Side-chain replacements in an antibody Fv modelled against Rpo4

The starting design was an antibody Fv set against the largely helical DNA-directed RNA polymerase subunit Rpo4, from the TACK group of archaea. All structures and effects described here are computed predictions, untested by experiment.

Target sequence: MSFKVLSKKPITIHEAKEMLAKAVEGMDLESDQLLLRTLDYLSKFSKIDGQTARRIVERLVAEVELTEEEAVEVVNILPGTVEELRTITNGWRKMMKTETLEKILHILAEETGKKS

Starting design: VH: EVQLQQSGPELVQPGASVKISCKTSGYTLTVDDMHWVKQSHGKSLEWIGGILYGNGDTSYKQSFKDKATLTVDKSSSTAYMELNSLTSEDSAVYYCATGNLAYWGQGTLVTVSA VL: DILLTQSPAILSVSPGERVSFSCRASQSVYLFLHWFQQRINGSPRLLIEYARFSFSGIPSRFSGSGSGTDFTLTINSVESEDIADYYCQQSWLMPYTFGSGTKLEIK

Folding the sequences together gives this model.
Amino acid sequence: MSFKVLSKKPITIHEAKEMLAKAVEGMDLESDQLLLRTLDYLSKFSKIDGQTARRIVERLVAEVELTEEEAVEVVNILPGTVEELRTITNGWRKMMKTETLEKILHILAEETGKKS
Amino acid sequence: EVQLQQSGPELVQPGASVKISCKTSGYTLTVDDMHWVKQSHGKSLEWIGGILYGNGDTSYKQSFKDKATLTVDKSSSTAYMELNSLTSEDSAVYYCATGNLAYWGQGTLVTVSA
Amino acid sequence: DILLTQSPAILSVSPGERVSFSCRASQSVYLFLHWFQQRINGSPRLLIEYARFSFSGIPSRFSGSGSGTDFTLTINSVESEDIADYYCQQSWLMPYTFGSGTKLEIK
Repeated sequence: MSFKVLSKKPITIHEAKEMLAKAVEGMDLESDQLLLRTLDYLSKFSKIDGQTARRIVERLVAEVELTEEEAVEVVNILPGTVEELRTITNGWRKMMKTETLEKILHILAEETGKKS
Repeated sequence: EVQLQQSGPELVQPGASVKISCKTSGYTLTVDDMHWVKQSHGKSLEWIGGILYGNGDTSYKQSFKDKATLTVDKSSSTAYMELNSLTSEDSAVYYCATGNLAYWGQGTLVTVSA
Repeated sequence: DILLTQSPAILSVSPGERVSFSCRASQSVYLFLHWFQQRINGSPRLLIEYARFSFSGIPSRFSGSGSGTDFTLTINSVESEDIADYYCQQSWLMPYTFGSGTKLEIK
């Protein structure tokens, strides 16, 4: 069976970690330093699961009108303050109102706070 | 060989603060993180929080969010945990650990007494 | 928070016996489950990382299996030096969590 790639969509690092975790879960693996290093790396950067990450991306696109690429960048970092968020948005070549940045942080807080 | 050396035991009064150090020696990846774990006498291990050496990002268990503060000094390969407003409930052995908890310090006994 | 339930609380076995430790997670942690040994007055010692991979220097009598929510640590032939508490720990999501432990006794 063959597949065509119809489009490329950006995914978050949290989704990538989950995809890798699923792919290796059922495999009969021998010990491998590269595999272990990859799993270590993904463990350090994953603060939320892939479903939560995708939900946040969708909300940022729909409610704040970010592009998917912009939303993914925000979700990969999960900024906690306006200052942290500005370090991300300064590279977008857009003027971002503080009100918009606070809305982004509110969405992040809602979605990560629902996960106790 | 990777080694984590913690600061020595602390005997402190209620309400005080304590700052525990954890110095890493040997070859360690610069993107590694440091975790802190509490063990009260006769009880299981409890993760307090972790900090990334690279950017100082922290994560805390909710119950320790207002109790513990994690910092790092990259130039000296030393991580710190400060515990504030100590009570008898904070008396425990505290461990630092890195390399996805592969390497552990020797533990620091904190005793909070009247 | 991901709960890790270890059973039984105490295992009492004779030298040379095969023993198994159980750890169950409240949600899938995939392979991000690790096993530790803690002898009296000692620091935790990593035995098995990522459910099934022996850490460097760990005796071959220790092995791990499982994925998802059900995990097993096995000691093929127990030795007297294996008297300790054994903990599982997940690193799938923060906060990281530990099981309550299983005490191994040699009778």

Residues are numbered sequentially along each chain; binder residues carry a VH or VL label, and unlabelled residues belong to the target. VL supplied most of the interface. Its CDR-L1 and CDR-L3 loops lay against the helix bearing Lys17, Glu18 and Ala21, while CDR-L2 covered Leu36, Leu39 and Asp40. VH added salt bridges to Lys44 and Lys47. Each candidate was built on, and compared with, the best design so far, termed the current lead.

1. VL p.Ser91Ala, in CDR-L3, was predicted to stabilize the complex. Serine had only grazed Lys17 and Ser43; alanine did likewise and also brushed Ser46, while VH Asp33 stopped packing on Lys44. The hydroxyl appeared dispensable, although the contacts did not explain the gain. This candidate became the current lead.

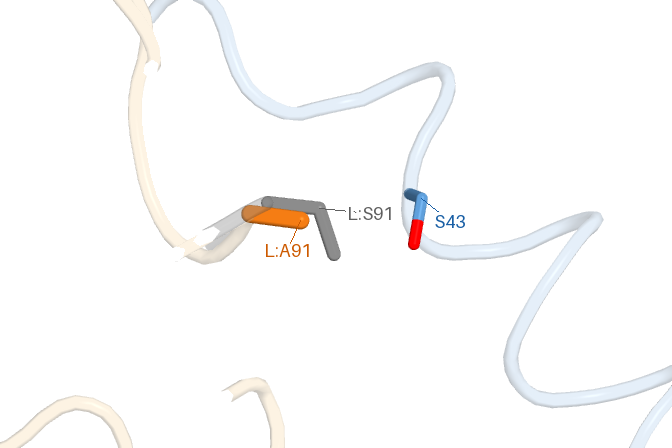
VL p.Ser91Ala beside target Ser43, with the old side chain gray, the new one orange and target residues blue, as in all close-ups. Each close-up shows one of several predicted models, with close polar atoms joined by dashes; the text goes by what most predictions agree on, which may be fewer bonds.

2. Combining VH p.Asn100Gly with VL p.Tyr30Phe, p.Tyr50Gly and p.Leu93Tyr was predicted to destabilize the complex severely. No reliable pose emerged. The replacements removed the groups through which VH Asn100 and VL Tyr50 had hydrogen-bonded to Asp40, and VL Tyr30 to Glu18, and altered the leucine lying on Ile48 and Asp49. Their separate effects could not be resolved.

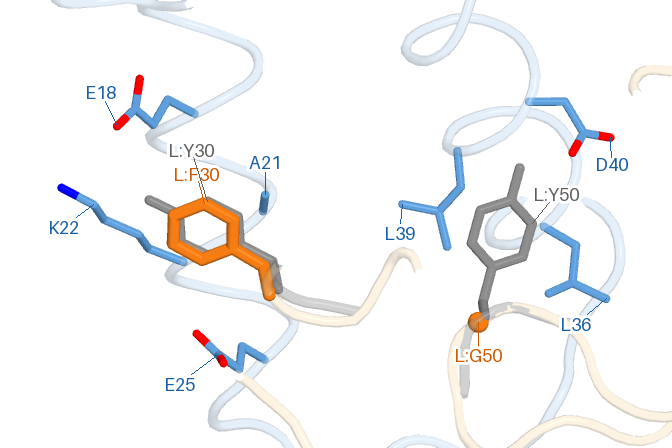
VL p.Tyr30Phe and p.Tyr50Gly, overlaid on the earlier pose, near Glu18, Ala21, Leu39 and Asp40.

3. In CDR-L2, VL p.Phe53Thr was predicted to destabilize the complex. The ring had rested on Glu30, Ser31 and Leu36, whereas threonine reached only Glu30. New contacts with Phe45 and Lys47 appeared elsewhere, but VH Asn100 lost its hydrogen bond to Asp40. Reduced coverage of Leu36 may have contributed, and the current lead was kept.

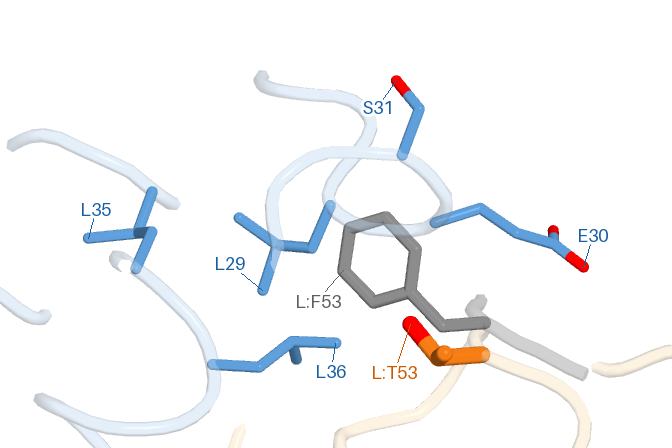
VL p.Phe53Thr near Glu30, Ser31 and Leu36.

4. A candidate carrying VH p.Leu29Ser and p.Asp57Glu with VL p.Met94His and p.Tyr96Trp was predicted to stabilize the complex. VH Glu57, in CDR-H2, kept the salt bridge to Lys47 and added packing, plausibly through its extra methylene; the neighbouring VH Thr58 gained a backbone hydrogen bond to the same lysine. In CDR-L3, VL His94 preserved methionine's contacts with Ser46, and VL Trp96 packed on Ser43, whose backbone the tyrosine had hydrogen-bonded. VH position 29 made no lasting contact either way. All four were carried forward, with no single one creditable.

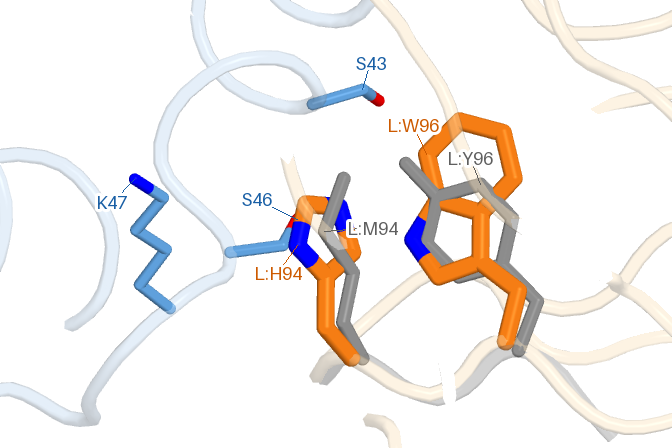
VL p.Met94His and p.Tyr96Trp near Ser43, Ser46 and Lys47.

5. With VL p.Tyr50Asp, the prediction was a destabilized complex. This CDR-L2 tyrosine had packed on Leu36, Leu39 and Asp40 and hydrogen-bonded to Asp40, Ser43 and the helix backbone. Aspartate retained only the Leu36 contact. A short, negative side chain was probably ill suited to a site combining leucines with an acidic residue, and it was not retained.

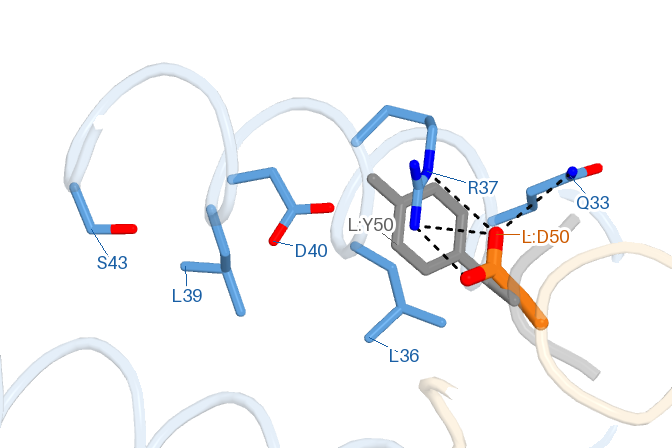
VL p.Tyr50Asp near Leu36, Leu39, Asp40 and Ser43.

6. VL p.Tyr30Gln, p.Tyr50Asp, p.Trp92Thr and p.Leu93Thr together were predicted to destabilize the complex greatly. The Fv could no longer be placed with confidence. Besides repeating the previous replacement, this candidate exchanged the rings over the Lys17–Lys22 stretch and the leucine on Ile48 for smaller polar groups, presumably sacrificing too much packing at once.

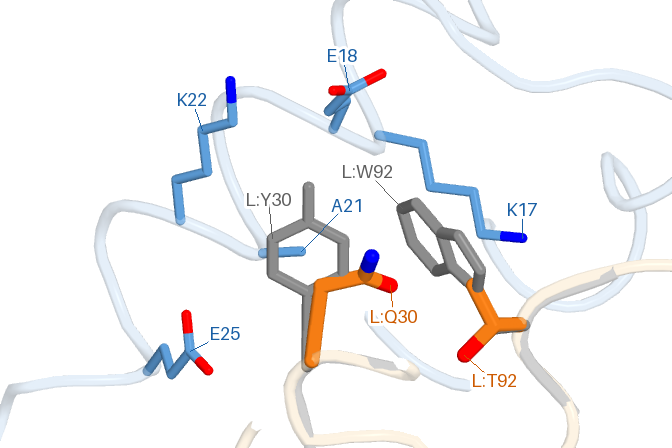
VL p.Tyr30Gln and p.Trp92Thr, overlaid on the earlier pose, near Lys17, Glu18, Ala21 and Lys22.

7. Revisited in the current lead, VL p.Phe53Thr was predicted to leave the stability of the complex essentially unchanged. Phenylalanine had covered Ser31 and Leu36; threonine now held Leu36 as well as Glu30, and VL Glu49 gained a salt bridge to Arg37. The contrast with candidate 3 suggested that this position depended on its surroundings. The current lead stayed in place.

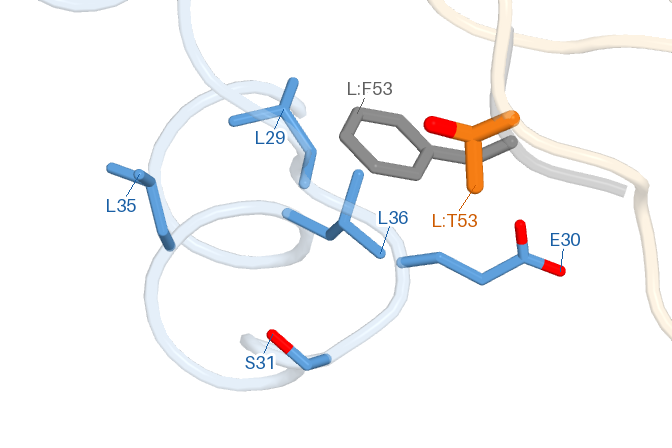
VL p.Phe53Thr beside Glu30, Ser31 and Leu36.

8. VH p.Gly99Asn, joined by VL p.Phe53Thr and p.Trp92Glu, was predicted to stabilize the complex. In CDR-L3, tryptophan had packed on Lys17, Glu18 and Ala21. Glutamate kept the backbone hydrogen bond to Lys17 and added a salt bridge to it, despite lying near the like-charged Glu18. VL Thr53 again met Glu30 and Leu36. VH Asn99 made no persistent contact, but Lys44 gained a salt bridge from VH Asp33 and a hydrogen bond from VH Asn100. Better pairing of both lysines was a plausible, though unisolated, cause. This candidate became the current lead.

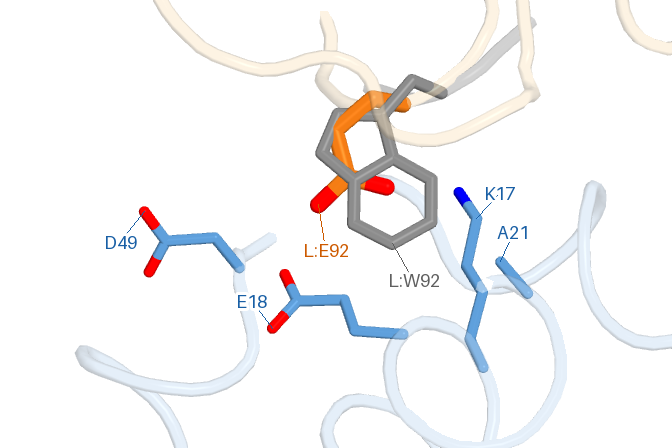
VL p.Trp92Glu near Lys17, Glu18 and Ala21.

9. For VH p.Ser59Gln with VL p.Leu31Phe, p.Tyr50Leu and p.Leu93Met, marked destabilization of the complex was predicted. The model gave no dependable arrangement. Leucine could not supply the side-chain hydrogen bonds of VL Tyr50, and a ring at VL position 31 may have crowded Ala21 and Leu39. The other replacements affected a marginal contact with Lys47 and the packing on Ile48 and Asp49, so the cause remained uncertain.

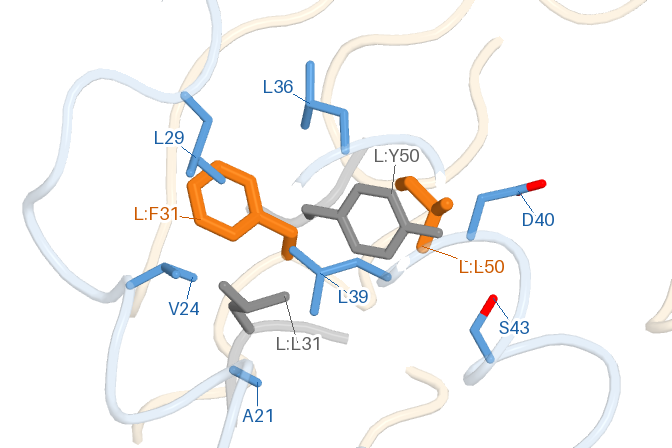
VL p.Tyr50Leu and p.Leu31Phe near Ala21, Leu36, Leu39 and Asp40.

10. VH p.Asp32Gln plus VL p.Leu31Arg and p.Phe32Asn was predicted to destabilize the complex strongly. The neutral glutamine, in CDR-H1, lost the salt bridge to Lys44. Both CDR-L1 residues had packed on Ala21 and Leu39; arginine instead hydrogen-bonded to the backbone of Val24 and Met27, and asparagine to Ser43. These new bonds apparently could not repay the lost charge pair and hydrophobic cover.

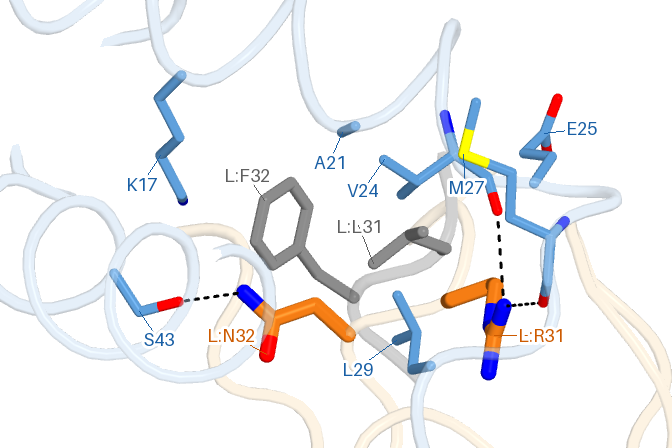
VL p.Leu31Arg and p.Phe32Asn near Ala21, Val24, Met27 and Ser43.

11. A large destabilization of the complex was predicted for VH p.Asn100Gln with VL p.Tyr30Phe and p.Glu92Arg. In CDR-H3, glutamine merely packed on Asp40 and Lys44, where asparagine had made hydrogen bonds, and the VH Asp33 salt bridge disappeared. VL Phe30 kept its packing but had no hydroxyl for Glu18. VL Arg92 paired with Glu18 in place of Lys17, so relieving the like-charge contact was evidently insufficient in this combination.

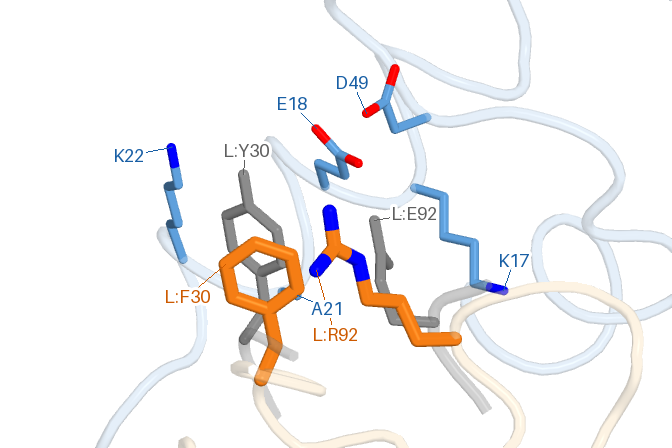
VL p.Glu92Arg and p.Tyr30Phe near Lys17, Glu18, Ala21 and Lys22.

12. VL p.Thr53Arg, p.Glu92Tyr and p.Trp96Met were jointly predicted to destabilize the complex. Arginine packed on Leu29 and Leu36 without forming a salt bridge to Glu30. Tyrosine hydrogen-bonded to Glu18 but gave up the charge pair with Lys17, and methionine lost the tryptophan's hydrogen bond and packing with Ser46. Lys44 also lost polar contacts from VH, and any of these changes could have mattered.

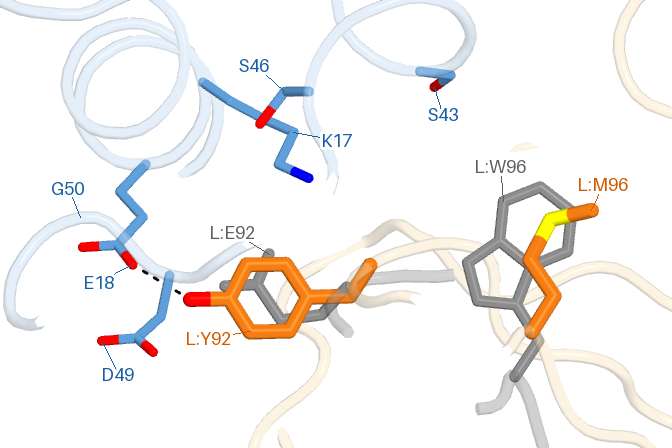
VL p.Glu92Tyr and p.Trp96Met near Lys17, Glu18 and Ser46.

13. On its own, VL p.Phe32Leu was predicted to destabilize the complex substantially. Phenylalanine had spanned Lys17, Ala21 and Leu39, linking two target helices, but leucine fell short of Leu39. Hydrogen bonds from VL Tyr30 to Glu18 and from VH Asn100 to Lys44 also vanished. Taken with the asparagine in candidate 10, this suggested that the site needed the ring's reach, and that hydrophobicity alone was inadequate.

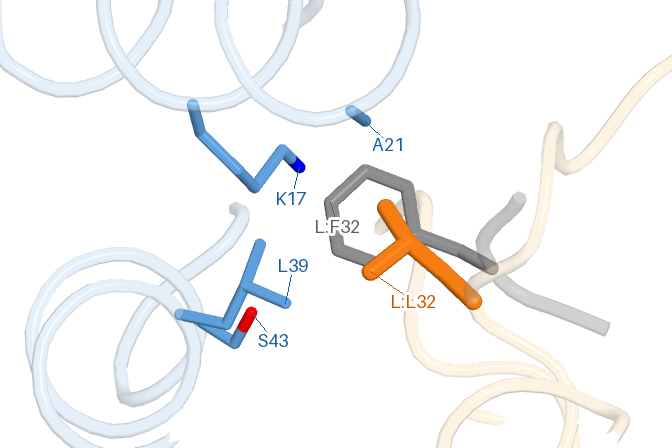
VL p.Phe32Leu near Lys17, Ala21 and Leu39.

14. The reversion VL p.Thr53Phe was predicted to destabilize the complex. The ring added Ser31 to threonine's contacts with Glu30 and Leu36, but VL Tyr50 lost its packing on Leu36 and VL Ser54 its backbone hydrogen bond to Glu30. In this background the larger residue seemed to disturb its neighbours, so the preference seen in candidate 3 was reversed and threonine remained.

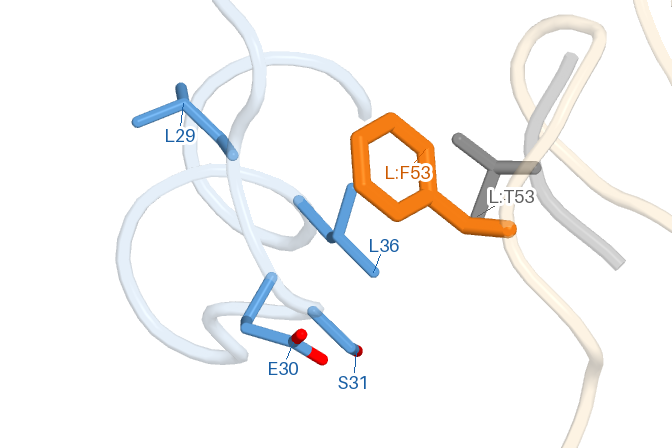
VL p.Thr53Phe near Glu30, Ser31 and Leu36.

15. VH p.Asp33Thr and p.Asn100Thr, alongside VL p.Tyr50Gly and p.Arg52Gly, were predicted to destabilize the complex profoundly. No trustworthy binding geometry was obtained. The VH replacements altered partners of Lys44, while the glycines deleted the VL Tyr50 ring and the arginine that had hydrogen-bonded to the backbone of Val24 and Met27. Several anchors were probably lost together.

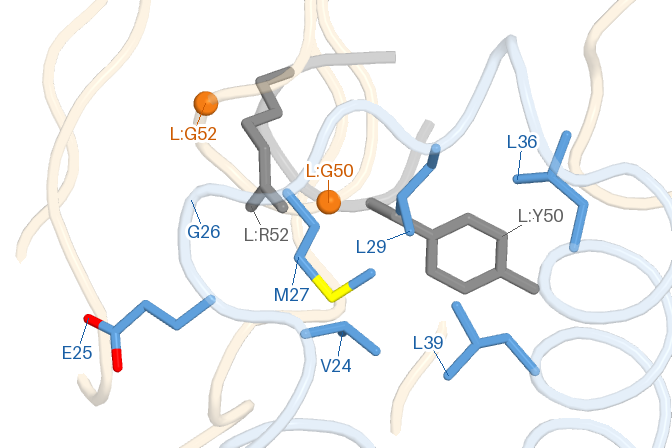
VL p.Tyr50Gly and p.Arg52Gly near Val24, Met27, Leu36 and Leu39.

16. Together, VL p.Tyr30Asp, p.Thr53Leu and p.Ala91Leu were predicted to destabilize the complex. Aspartate gained a salt bridge to Lys22 but replaced the tyrosine's hydrogen bond to Glu18 with a like-charge approach, and VL Glu92 lost its pairing with Lys17. VL Leu53 added packing on Leu29, though VL Ser54 lost its bond to Glu30; VL Leu91 kept alanine's backbone bonds. Excess negative charge near Glu18 was one possible explanation.

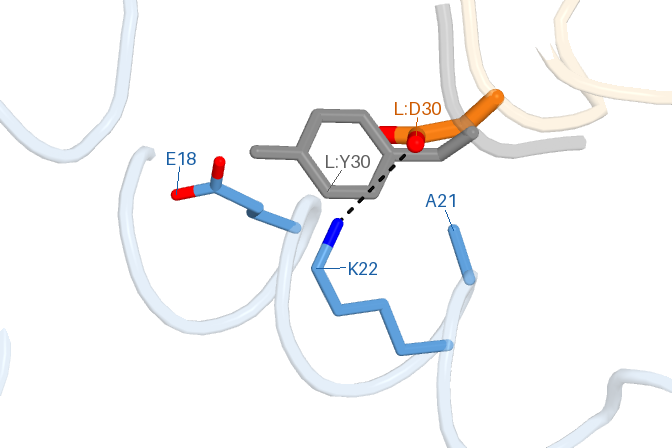
VL p.Tyr30Asp near Glu18, Ala21 and Lys22.

Candidate 8 was therefore the best design overall. It carried VH p.Leu29Ser, p.Asp57Glu and p.Gly99Asn, with VL p.Phe53Thr, p.Ser91Ala, p.Trp92Glu, p.Met94His and p.Tyr96Trp. Its interface was modelled with confidence, and it was predicted to form a far more stable complex than the starting design.

Final design: VH: EVQLQQSGPELVQPGASVKISCKTSGYTSTVDDMHWVKQSHGKSLEWIGGILYGNGETSYKQSFKDKATLTVDKSSSTAYMELNSLTSEDSAVYYCATNNLAYWGQGTLVTVSA VL: DILLTQSPAILSVSPGERVSFSCRASQSVYLFLHWFQQRINGSPRLLIEYARTSFSGIPSRFSGSGSGTDFTLTINSVESEDIADYYCQQAELHPWTFGSGTKLEIK

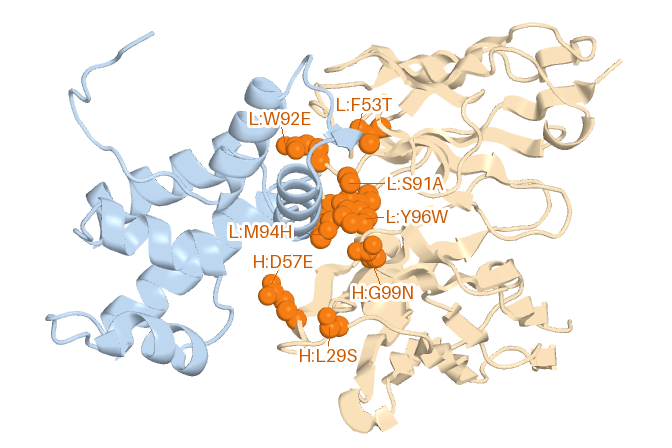
The final complex, with the target pale blue, the binder pale orange and side chains differing from the start as orange spheres.

The predictions favored an aromatic centre flanked by matched polar groups. Single replacements gave the clearest support to VL Phe32, spanning Ala21 and Leu39, and VL Tyr50, covering the leucines while hydrogen-bonding to Asp40. They also favored alanine over serine at VL position 91 and, only in the final background, threonine over phenylalanine at VL position 53. Combined replacements suggested acidic partners for the target's lysines: VL Glu92 for Lys17, VH Asp32 and Asp33 for Lys44, and VH Glu57 for Lys47. They likewise supported hydrogen-bonding side chains at VL Tyr30, VL Trp96 and VH Asn100, and leucines at VL positions 31 and 93. The predictions disfavored shrinking the central rings, placing aspartate against Asp40, and trading hydrophobic cover for scattered polar contacts.